Biochemist: The target is a PEP-CTERM sorting domain-containing protein from Methylococcaceae, possibly just one domain of it: MKNQLKLLTVAVLASMGAEAYASSVTYVLDQTNVSGFTEPGNFGTVTIEDGVNIFGDSNAVKFTVDVNNEVLRSRPSSPYRNDDALGVQQFGFNLNGISLPSARELNSIRLPTIFDPRSYSVTLNARLDGFGTFAVIDRTFDEERVVDPLVFYIVGIEGDSINSYIAPSTGSASQGNALFAAEIVGFQALIDNSGSTYYKKRPTLVDEGYFATSAGSQPLPPTGDPSAVPLPAAVWMFGAGLMGLLRFTRRRSLAA

The starting design is a 64-residue minibinder: MSLETLQKRLKMLQKGLKADEDAVERAAKSGDGPVYEYRKARKAIRIEYIQQVETKIQAKQAAQ

Where does it sit?

Structural biologist: Its two helices meet target strands carrying K62, V151 and Y153, and loops around F55, I114 and V147. These structures and all effects on binding are computed, so treat them as plausible guesses rather than measurements.

Biochemist: In the binder's second helix, R39 has no steady contact and A41 rests on target F55. Is R39→H + A41→G likely to make the binder stickier?

Structural biologist: Yes, it is predicted to be far stickier and becomes the best design so far. H39 has no steady contact either, and G41 grazes target I54 and F55. The binder shifts, its E37 gaining a hydrogen bond to the target's G56 backbone and its K56 losing a salt bridge to target D148. Removing the methyl may let the helix settle differently, though neither mutation is tested alone.

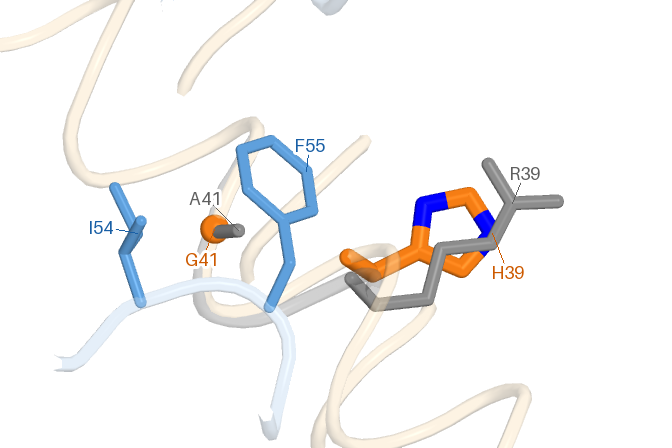
R39→H + A41→G near target I54 and F55, with old side chains gray, new ones orange and target residues blue. In every panel, a dashed line is a polar contact in that particular model; the text goes by what most predictions agree on, which may be fewer bonds.

Biochemist: Binder L13, in the first helix, lies against target I114, and A44, in the second, brushes target I54. Would the L13→M + A44→M variant be preferred?

Structural biologist: No, the best design so far is predicted to bind better. M13 keeps the I114 contact and M44 leans on I54 in a shifted pose. These contacts don't explain the loss.

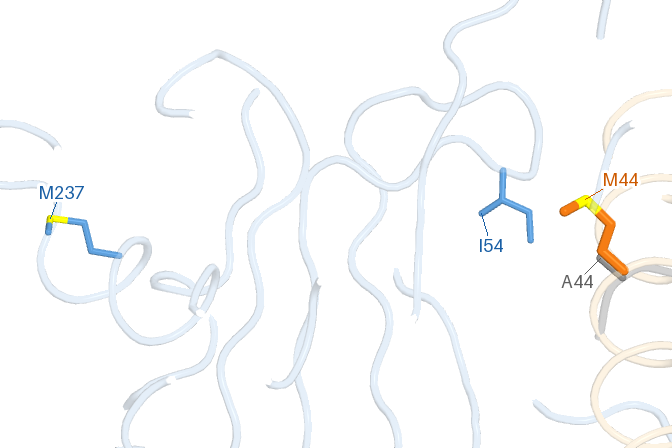
A44→M near target I54 and M237.

Biochemist: Early in the first helix, T5 hydrogen-bonds to target D84, while binder R42 lies on target F55. Does T5→N + R42→I reduce binding?

Structural biologist: No, predicted binding increases, and both mutations carry forward. N5 only skims target N82, and I42 stays on F55. A nonpolar side chain may suit that ring better, but the mutations' effects can't be separated.

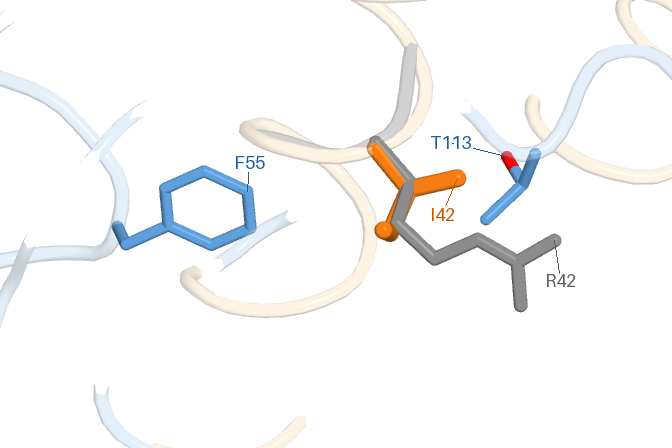
R42→I near target F55 and T113.

Biochemist: Binder R9 touches target F115 and hydrogen-bonds to the E144 and V146 backbone. Binder Y49 nestles among target P112, I114, V147 and V151, bonding to the V151 backbone. What does R9→Y + Y49→F do?

Structural biologist: It greatly impairs predicted binding. In a shifted pose, Y9 reaches target D116 and R145, and F49 touches F115 and V147. Losing the backbone bonds probably matters, and phenylalanine has no hydroxyl to donate one.

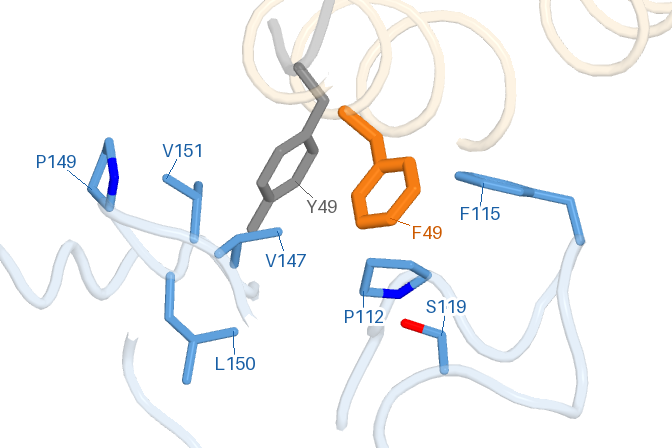
Y49→F near target F115, V147 and V151.

Biochemist: In the second helix, Y38 contacts target F55 and R110, and I45 contacts target F55 and Y153. Is Y38→D + I45→E good or bad for binding?

Structural biologist: Bad, as modelled. D38 forms a salt bridge with R110, and E45 touches target P112 and hydrogen-bonds to T113. But both leave F55, as does binder I42, so the polar gains apparently don't repay the lost packing.

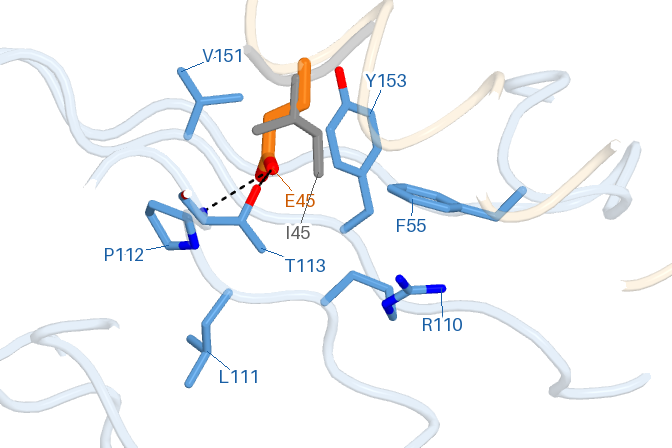
I45→E near target F55, P112, T113 and Y153.

Biochemist: S2, in the binder's opening loop, grazes target S77. Binder E48 forms a salt bridge with target K62, touches V151 and hydrogen-bonds to Y153. Is S2→T + E48→R likely to be stickier?

Structural biologist: No, it is expected to be far less sticky. No reliable pose emerges, but placing arginine beside the positive K62 plausibly turns attraction into repulsion.

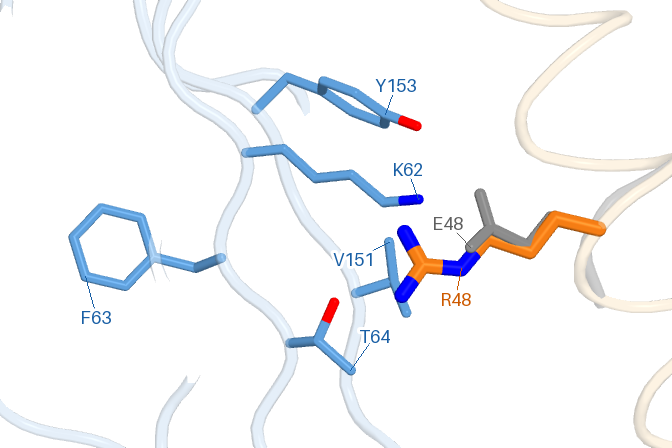
E48→R near target K62, V151 and Y153.

Biochemist: Back to binder R9 and Y49, with their bonds to the target backbone. Would R9→M + Y49→I be preferred?

Structural biologist: No, the best design so far is predicted to bind far better. The binder moves, leaving M9 just brushing target V146 and I49 touching only P112. Neither side chain can donate a hydrogen bond, which suggests that nonpolar bulk is insufficient here.

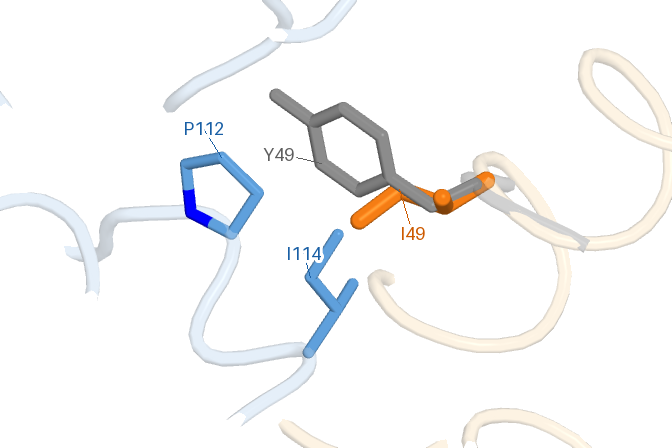
Y49→I near target P112 and I114.

Biochemist: Binder I45 lies against target F55 and Y153, and K56, further along its helix, bonds to the target's D148 backbone. Does I45→K + K56→Y reduce binding?

Structural biologist: Yes, predicted binding falls sharply, and the binder can't be placed with confidence. Lysine may bring an unwelcome charge into a nonpolar patch, while tyrosine removes a positive charge near D148.

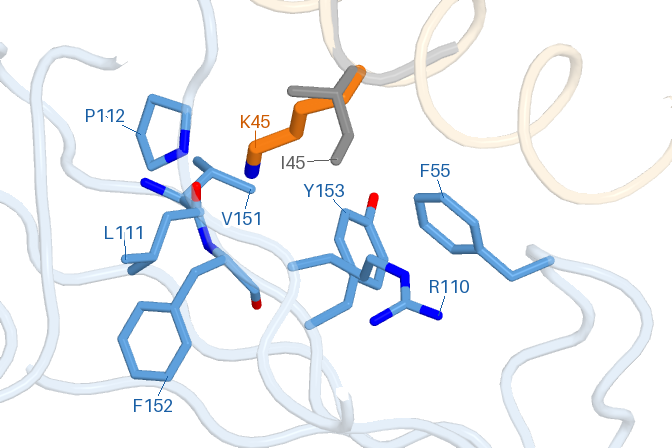
I45→K near target F55, R110 and Y153.

Biochemist: Binder Y49 and K56 bond to the target backbone at V151 and D148, respectively. What does Y49→H + K56→R do?

Structural biologist: It severely impairs computed binding. H49 still touches target I114 and V151, and R56 hardly reaches D148. Both backbone bonds vanish, as does binder E48's bond to target Y153. Histidine is probably too short to stand in for tyrosine.

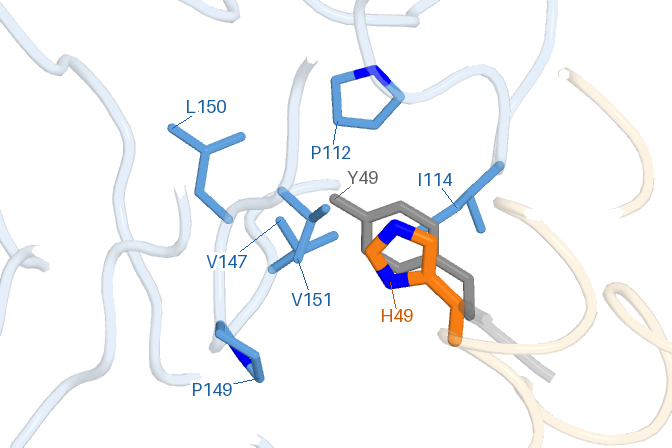
Y49→H near target I114, V147 and V151.

Biochemist: Binder M12 rests on target F115, and binder Q52 on target P149, also bonding to its backbone. Good or bad for binding: M12→Y + Q52→I?

Structural biologist: Neither. Predicted binding is about the same, so the variant isn't kept. Both contacts persist, with Y12 gaining a bond to the F115 backbone and I52 losing the one to P149. Gains and losses here and elsewhere may cancel.

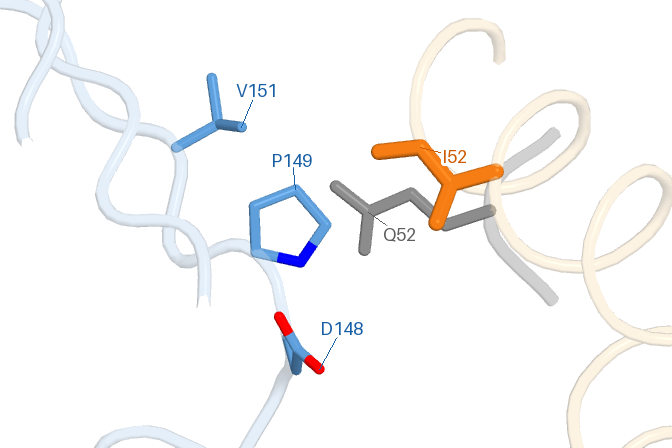
Q52→I near target D148, P149 and V151.

Biochemist: Binder R9 bonds to the target backbone at E144 and V146, and binder E37 does so at G56. Is R9→Q + E37→D likely to be stickier?

Structural biologist: No, it is predicted to be less sticky. The pose changes, and although Q9 touches target F115 and D37 touches G56, those bonds are gone. The shorter side chains may lack the reach.

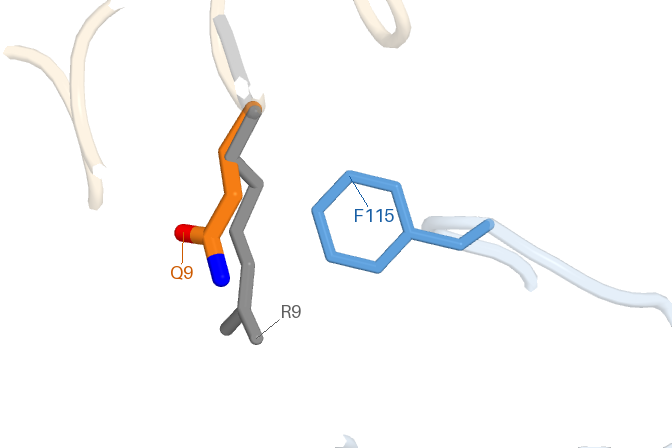
R9→Q near target F115.

Biochemist: Binder Y49 and Q52 each combine packing with a backbone bond, at target V151 and P149. Would Y49→L + Q52→S be preferred?

Structural biologist: No, the best design so far is expected to bind better. The binder resettles with L49 against target P112 and V147, and S52 bonded to the D148 backbone. That probably fails to replace tyrosine's broader packing and the original bonds.

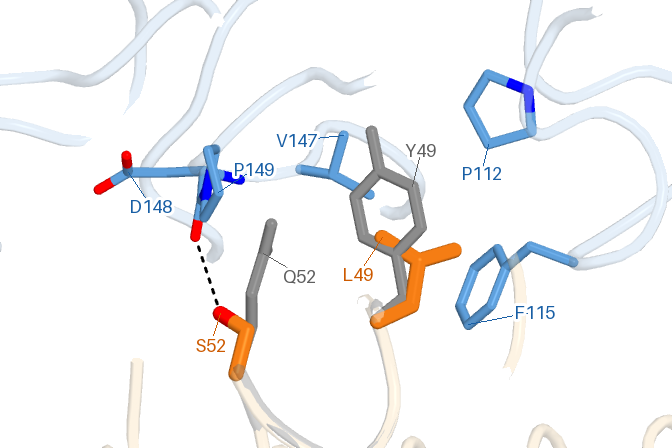
Y49→L + Q52→S near target P112, V147 and D148.

Biochemist: At the binder's tip, M1 touches target A85 and bonds through its backbone to target S74. Binder L13 lies on target I114. Does M1→I + L13→E reduce binding?

Structural biologist: Yes, the predicted drop is large. I1 keeps the S74 bond but loses A85, and E13 stays against I114. Binder Y49 also loses target P112 and V151. A charge beside nonpolar I114 may unsettle that patch, though the tip could contribute.

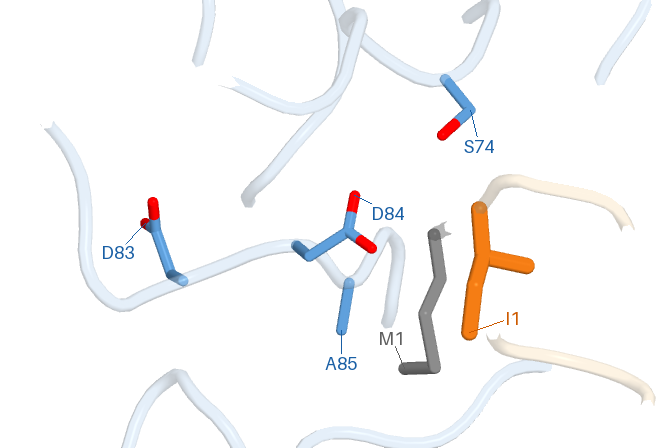
M1→I near target S74 and A85.

Biochemist: Binder R9 lies on target F115 and binder Y49 on target V151, both with backbone bonds. What does R9→F + Y49→L do?

Structural biologist: It greatly impairs modelled binding. Without a trustworthy pose there are no contacts to read, but these side chains can't supply the hydrogen bonds, which is a likely cause.

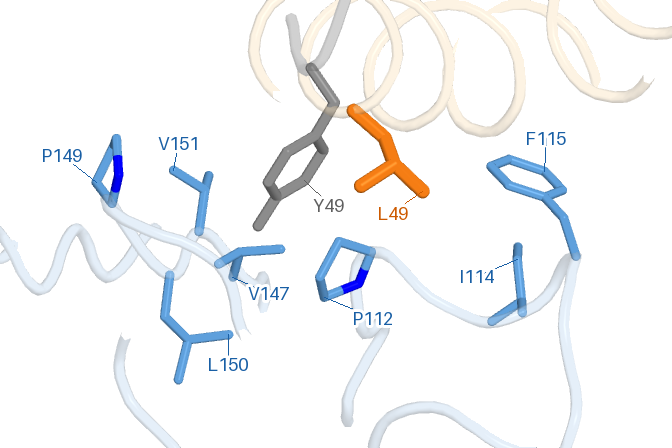
Y49→L near target P112, I114, V147 and V151.

Biochemist: Binder Y38 contacts target F55 and R110, and binder G41 skims target I54 and F55. Is Y38→D + G41→A good or bad?

Structural biologist: Very bad for predicted binding, and the pose is uncertain. Aspartate removes a ring from beside F55, and the restored methyl may crowd that loop. Either could be responsible.

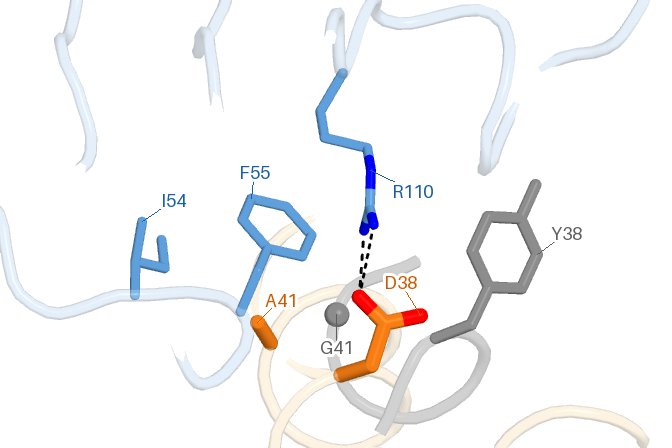
Y38→D + G41→A near target I54, F55 and R110.

Biochemist: Which design is best overall?

Structural biologist: The one carrying T5→N + R39→H + A41→G + R42→I, which has a confidently modelled interface and is predicted to bind far better than the start: MSLENLQKRLKMLQKGLKADEDAVERAAKSGDGPVYEYHKGIKAIRIEYIQQVETKIQAKQAAQ

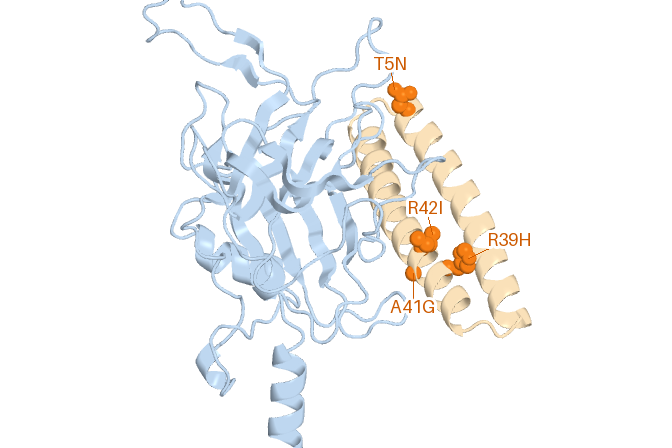
The final complex, with the target pale blue, the binder pale orange and side chains that differ from the start as orange spheres.

Biochemist: So what does this target want from a binder?

Structural biologist: The predictions favor long side chains that hydrogen-bond to its backbone: arginine at binder position 9 for target E144 and V146, and tyrosine at 49 for target V151 and its nonpolar neighbours. They also favor binder Y38, I42 and I45 around target F55 with glycine at 41, leucine at 13 against target I114, and glutamate at 48 facing target K62. Binder positions 12 and 52 look more tolerant.

Because the mutations come in pairs, each preference is an inference. Still, the predictions argue against replacing binder R9 or Y49, reversing the charge at 48, or putting charges at 13, 38 or 45, even where a new salt bridge forms.